Designing a minibinder against a DUF3788 protein

The target is a DUF3788 domain-containing protein from Eubacteriales, and the sequence used may be a single domain of it. The binder is a helical miniprotein of 89 residues.

Target sequence: MQDVLPTNQDIKEMLGTEKYNVWECICNLIESLYEMDILRKNTSWNNWKYEHKYRRGGKTLCTLYAKDNCFCLQLVFGKAERDKFENEQHTYSEEIQSIYNNSTTYHDGKWMSFEPDISQLEDIGRLLRIKRRPNKK

Starting binder sequence: MSKEEYIEAIEEIFSKFDKDEFIEADVYSTIALLEDALSVEEIREEVSFALESANEILELKSDLRGTDGEFLYMQLDQIKEKLKELLSQ

In silico complex, binder last:
């Protein structure tokens, strides 16, 4: 039986104010660019507590996971998406390049999973555009 | 089923992914395998997560060639690797 989903205040208390501000900025970025379904779930997978998944039309754009004092953004890149990133990778910050290059590929999906920083917001927007063109004005 | 047999079943699923032949019917078969594998206490938590993902794929009509299918693949790989570790002890 699934427990009651956390409110935004619950997530803020979970992450703390500074990390919640980054979380909120990322959610606002995604929602400003994309009209998506948000699938929310309590989870213990990989020691997380909360899953916040953006998807539409049978395809997942990205997932945010939260736990006490920590969250991550997760993007999975297939072959075409990896090719696009790699052609542009020199234009990303060194930290984003390192995260990508150290990410594991399972079958076809390369798993970028990392705790975002506010300085990366522009790069995150670019990573999202690799996955899907924005469909919101 | 033995731990070796679960590993072999998972590798057959991977063969279908590798050949781009993994379809909805295979998700139902994967669910049946995972439901049986719940009897193995050492992997029950991992199996439960994969089972949840496989059921969500069907409920949400996920594209199997995208992120959701790759997530299921990764979860199955983690189960397989844990089974291998258990057999080596």
């Amino acid at each position: 039986m699934q427990d009651v989903l956390p409110t935004n205040q619950d997530i803020k208390e979970m992450l703390g104010t500074e990390k919640y501000n980054v979380w909120e900025c990322i959610c606002n970025l995604i929602e400003s660019l994309y009209e998506m379904d948000i699938l929310r779930k309590n989870t213990s997978w990989n020691n997380w507590k909360y899953e916040h998944k953006y998807r539409r039309g049978g395809k997942t754009l990205c997932t945010l996971y939260a736990k006490d004092n920590c969250f991550c953004l997760q993007l999975v890149f297939g072959k075409a998406e990896r090719d696009k990133f790699e052609n542009e990778q020199h234009t990303y910050s060194e930290e984003i390049q390192s995260i990508y290059n150290n990410s594991t590929t399972y079958h076809d999906g390369k798993w970028m999973s990392f705790e975002p920083d506010i300085s990366q917001l522009e790069d995150i927007g670019r990573l999202l555009r690799i996955k899907r063109r924005p469909n919101k004005k | 089923m033995s731990k070796e047999e679960y590993i072999e079943a998972i590798e057959e699923i991977f063969s279908k992914f590798d050949k781009d032949e993994f379809i909805e019917a295979d998700v139902y078969s994967t669910i049946a395998l995972l439901e049986d594998a719940l009897s193995v206490e050492e992997i029950r938590e991992e199996v439960s997560f994969a089972l949840e993902s496989a059921n969500e794929i069907l409920e949400l009509k996920s594209d199997l060639r995208g992120t959701d299918g790759e997530f299921l693949y990764m979860q199955l790989d983690q189960i397989k690797e844990k089974l291998k570790e258990l057999l080596s002890q």

The target's site spans several strands and their connecting loops. It mixes aromatic residues (W45, Y106, H107, W111) with basic ones (K41, K53, R55, K59). All structures and binding effects here are a model's informed guesses, not measurements. Each step edits the working design, the best binder so far, and is compared with it.

Step 1. True or false: F49L weakens binding to the target. Prediction: True, it becomes far weaker. F49, in binder helix 3, rests against the target's S44 and W45. With leucine, the model cannot place the binder reliably. Losing the aromatic ring beside W45 may matter in this design, but no contacts are available to confirm that. F49 stays.

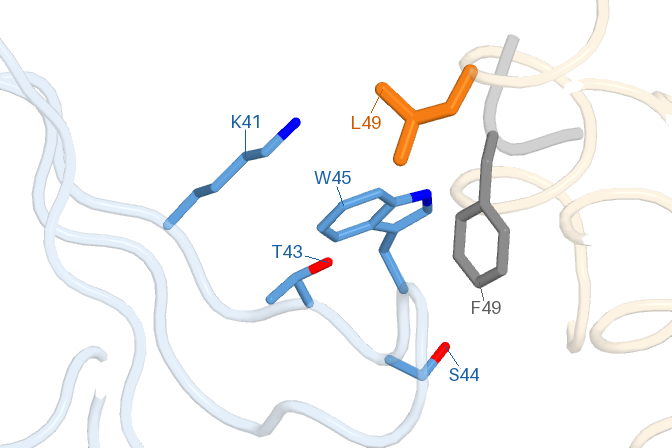
F49L near target K41, T43, S44 and W45, with the old side chain gray, the new one orange and target residues blue. Each close-up shows one of several predicted models, with close polar atoms joined by dashes; the description keeps to bonds found in a majority of the models.

Step 2. Is binding impaired by D63A/E70N/F71H? Prediction: Yes, severely. In a binder loop, A63 gives up aspartate's salt bridge to target K59 and its backbone hydrogen bond to target G58. In helix 4, N70 loses glutamate's hydrogen bonds to the target's H107–G109 stretch and only grazes target W111. H71 keeps phenylalanine's contact with target W111 but not W45. The losses are widespread, so no single edit can be blamed, and none is kept.

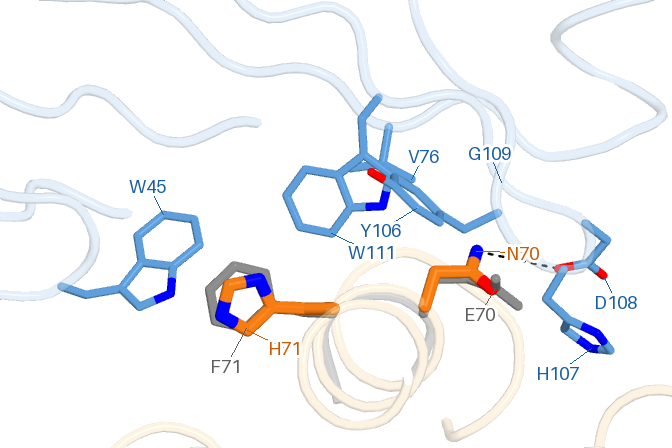
E70N and F71H with target W45, H107, D108, G109 and W111.

Step 3. Is binding enhanced by the E52Y/D77I/Q78W variant? Prediction: No, it is greatly diminished. E52, in helix 3, forms a salt bridge with target K41, while D77 and Q78, in helix 4, just brush target Y106 and W45, respectively. All three replacements are bulkier and less polar, but the variant's placement is too uncertain to show which is at fault. All are dropped.

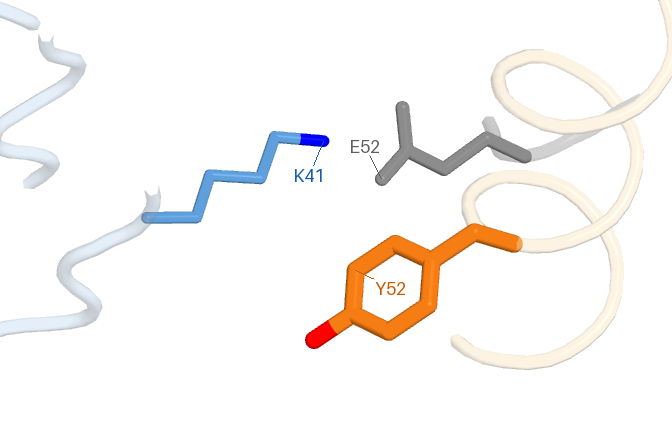
E52Y beside target K41.

Step 4. Can the L60E variant out-bind the working design? Prediction: No, it falls far short. L60, in helix 3, lies against target L39 and R55. Glutamate might seem a natural partner for arginine, yet no dependable binding arrangement emerges. A charge may be poorly suited to this partly nonpolar spot. L60 remains.

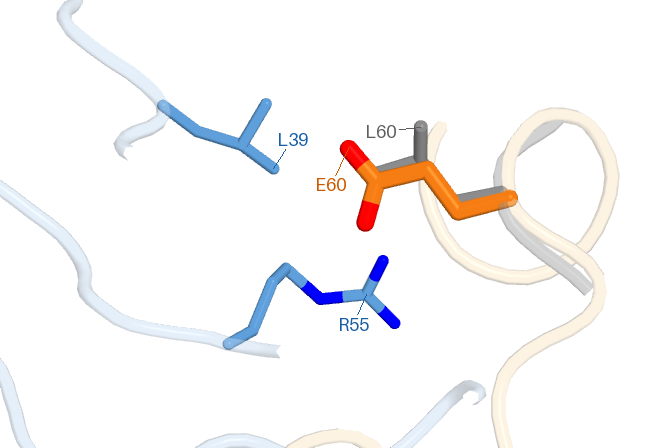
L60E laid onto the earlier design's pose, with target L39 and R55.

Step 5. Predict the effect of F17Q on complex formation. Prediction: Complex formation is disfavoured. F17, in helix 1, presses against target H107 and hydrogen-bonds to it through the backbone. Glutamine offers a hydrogen bond but not the packing. Binder F14 now touches that histidine, while binder E70 loses hold of it. The target's ring seems to prefer a nonpolar neighbour here, and F17 is retained.

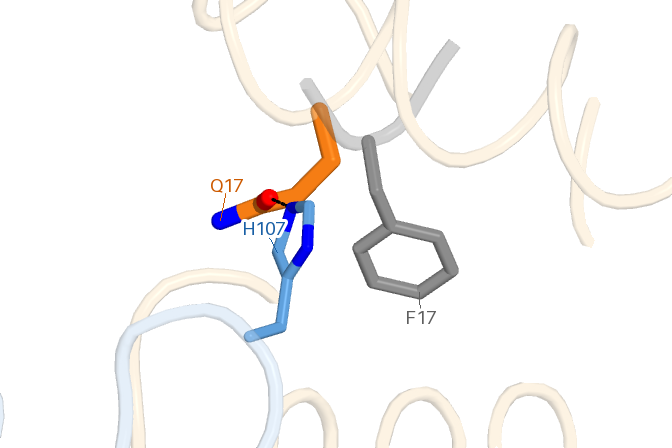
F17Q beside target H107.

Step 6. True or false: D77H weakens binding. Prediction: False, it becomes stronger. Aspartate at this helix 4 position scarcely reaches target Y106, whereas histidine packs against it. The fuller contact plausibly helps in this design. D77H enters the working design.

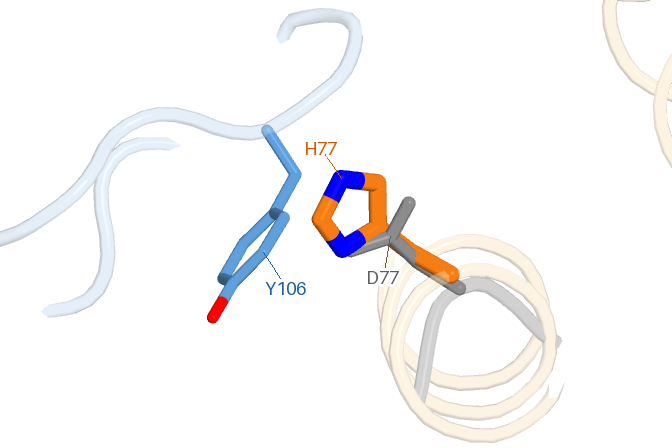
D77H beside target Y106.

Step 7. Is binding impaired by G66D/E70F/Y73M? Prediction: Not at all; it is enhanced. Loop residue G66 has no lasting target contact, but aspartate forms a salt bridge with target K131 and a hydrogen bond to the backbone of target T60, despite nearby target E81. In helix 4, F70 trades glutamate's hydrogen bonds for packing on target V76, G78, D108 and G109, removing a negative charge beside D108. M73 keeps tyrosine's contact with target H107 but not Y106. Binder F14 and D18 also engage that histidine. Better charge matching and packing may both contribute, though the edits cannot be credited separately. All three carry forward.

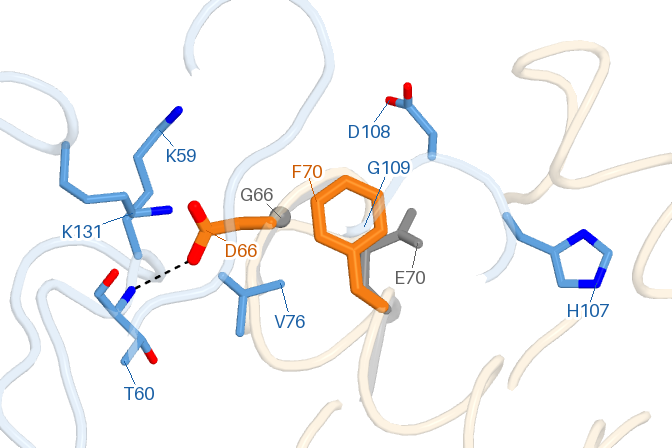
E70F and G66D with target K59, T60, V76, D108, G109 and K131.

Step 8. Is binding enhanced by the D63E variant? Prediction: No, it is essentially unaltered. The longer acid loses the salt bridge to target K59 but still lies against that lysine and keeps the backbone hydrogen bond to target G58. The salt bridge therefore looks dispensable. A tie leaves the working design unchanged.

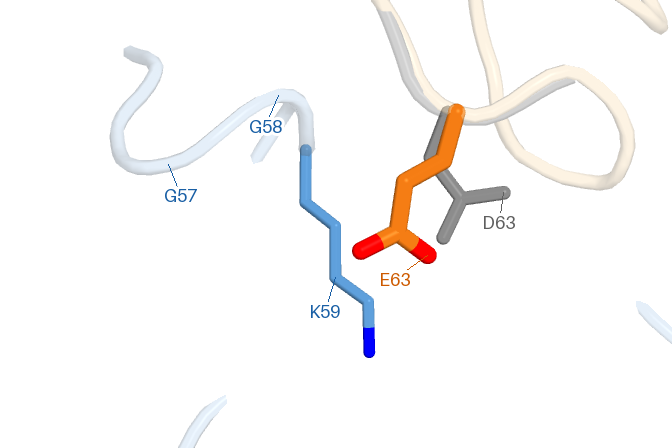
D63E with target G57, G58 and K59.

Step 9. Can the E56D variant out-bind the working design? Prediction: No, it ties. Either acid at this helix 3 position forms a salt bridge with target K41, perhaps because the flexible lysine accommodates both lengths. E56 stays.

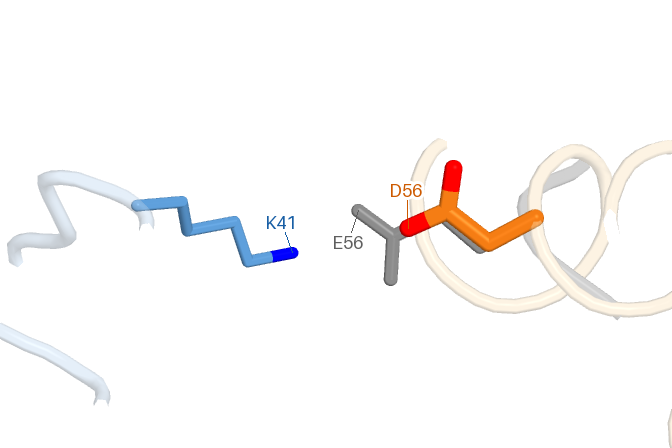
E56D beside target K41.

Step 10. Predict the effect of K61R on complex formation. Prediction: Complex formation is essentially unaffected. Both lysine and arginine in this binder loop only skim target G58, so the swap has little to act on. It is not adopted.

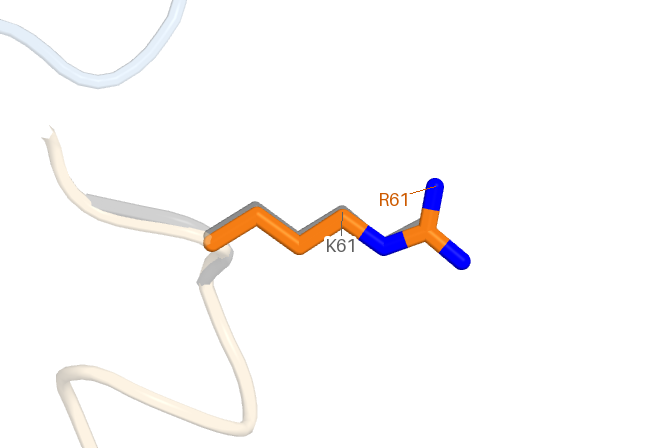
K61R, with no target residue close enough to be drawn.

Step 11. True or false: E52D weakens binding. Prediction: False; binding barely shifts. The shorter acid loses the salt bridge to target K41 and finds no other steady partner. Binder E56 also pairs with that lysine, which may cover the loss. E52 is kept.

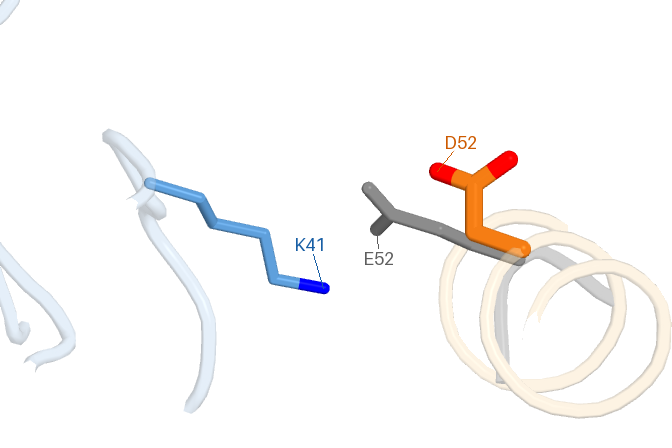
E52D beside target K41.

Step 12. Is binding impaired by H77D? Prediction: No, it is preserved. This reverses step 6, but aspartate now packs against target Y106 much as histidine does. Histidine's earlier advantage seems to depend on its surroundings, which step 7 altered. H77 remains.

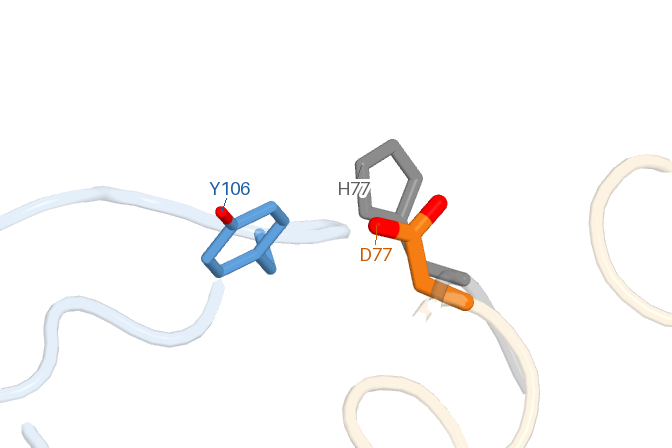
H77D beside target Y106.

Step 13. Is binding enhanced by the D63W variant? Prediction: No, it is about the same. Tryptophan gives up the salt bridge to target K59, packs against target G58 and K59, and adds a hydrogen bond to the backbone of target G57. As in step 8, the backbone bond to target G58 survives, suggesting that it matters more than the side chain. D63 stays.

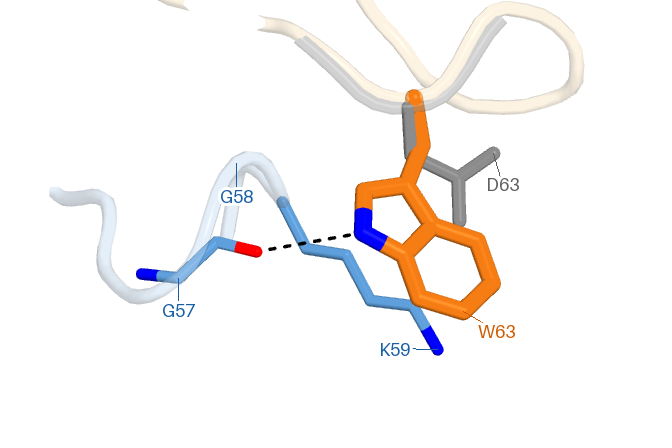
D63W with target G57, G58 and K59.

Step 14. Can the F71K variant out-bind the working design? Prediction: Yes, it can. F71, in helix 4, sits against target W45 and W111. Lysine keeps both contacts, presumably through its hydrocarbon stem, and adds a salt bridge to target E51. That pairing appears to outweigh the like charges of nearby target K41 and K53. Binder Q75 and Q78 also gain contacts with target W45. F71K joins the working design.

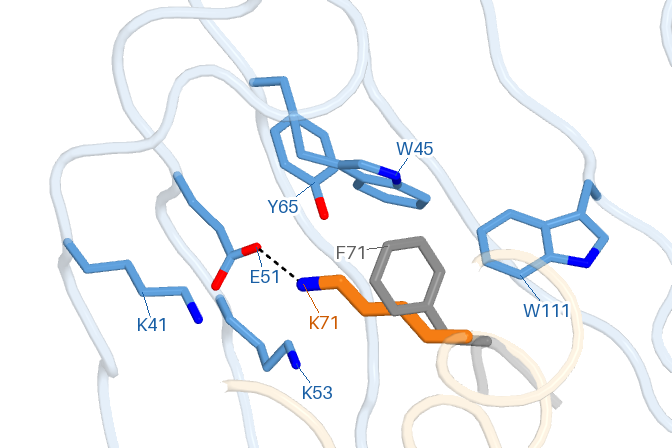
F71K with target K41, W45, E51, K53 and W111.

Step 15. Predict the effect of F14N/D68T/K71V on complex formation. Prediction: Complex formation is disfavoured. N14, in helix 1, still touches target H107. In helix 4, T68 reduces a salt bridge with target K53 to a hydrogen bond, and V71 contacts both target tryptophans but cannot pair with target E51. The salt bridges from binder E56 and D66 also disappear. Lost charge pairing is a likely cause, though no edit is isolated. None is kept.

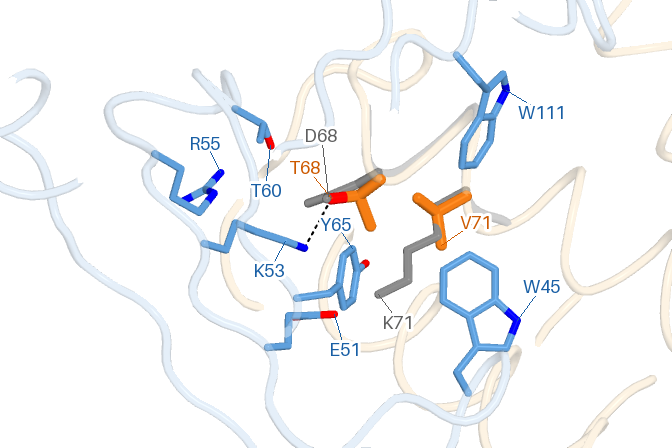
K71V and D68T with target W45, E51, K53, R55 and W111.

Step 16. True or false: F49V/L60A/K71R weakens binding. Prediction: False; binding hardly changes. V49 keeps contact with target W45 but not S44, and A60 replaces packing on target R55 with a backbone hydrogen bond. R71 preserves lysine's tryptophan contacts and its salt bridge to target E51. Positions 49 and 60 thus accept smaller residues in this combination. The contacts do not explain why valine passes here when leucine fares so badly in step 1, though the interface has changed since then. The working design stands.

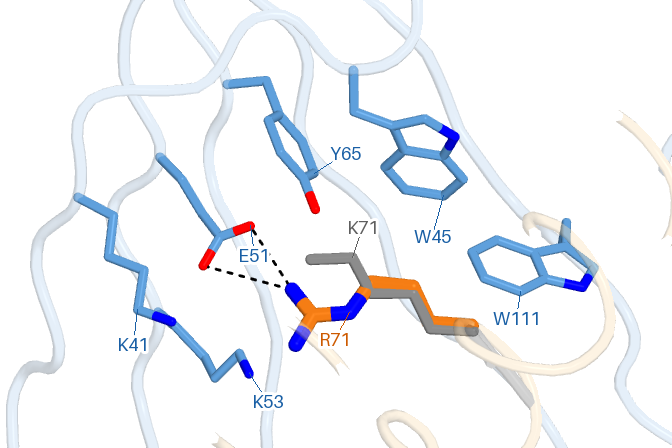
K71R with target K41, W45, E51, K53 and W111.

The best design overall comes from step 14 and carries G66D/E70F/F71K/Y73M/D77H. It is predicted to bind far better than the starting design, with a confidently modelled interface.

Final binder sequence: MSKEEYIEAIEEIFSKFDKDEFIEADVYSTIALLEDALSVEEIREEVSFALESANEILELKSDLRDTDGFKLMMQLHQIKEKLKELLSQ

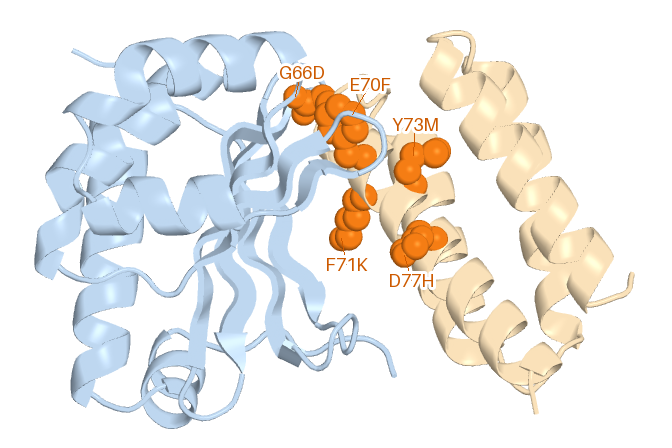
The whole final complex, with the target pale blue, the binder pale orange and side chains that differ from the start as orange spheres.

For this target, the predictions favor a binder whose helix 4 covers the aromatic residues, with matched charges around them. Binder position 71 suits a long, positive side chain that lies against target W45 and W111 and reaches E51. Binder F70, M73 and M74 provide nonpolar packing from target V76 across to Y106, H107 and W111, while F17 supports target H107 from helix 1. Acids at binder positions 56, 66 and 68 pair with target K41, K131 and K53, respectively, although the benefits of D66, F70 and M73 are seen only together.

Binder positions 61 and 63 tolerate the side chains tried singly, with 63 holding its backbone bond to target G58. Position 77 accepts histidine or aspartate in the later design, and either acid serves at 52 or 56. The predictions argue against glutamate at 60, glutamine at 17 and giving up several salt bridges at once. Phenylalanine is the safest choice at 49, since a smaller residue is tolerated there only later and alongside other edits.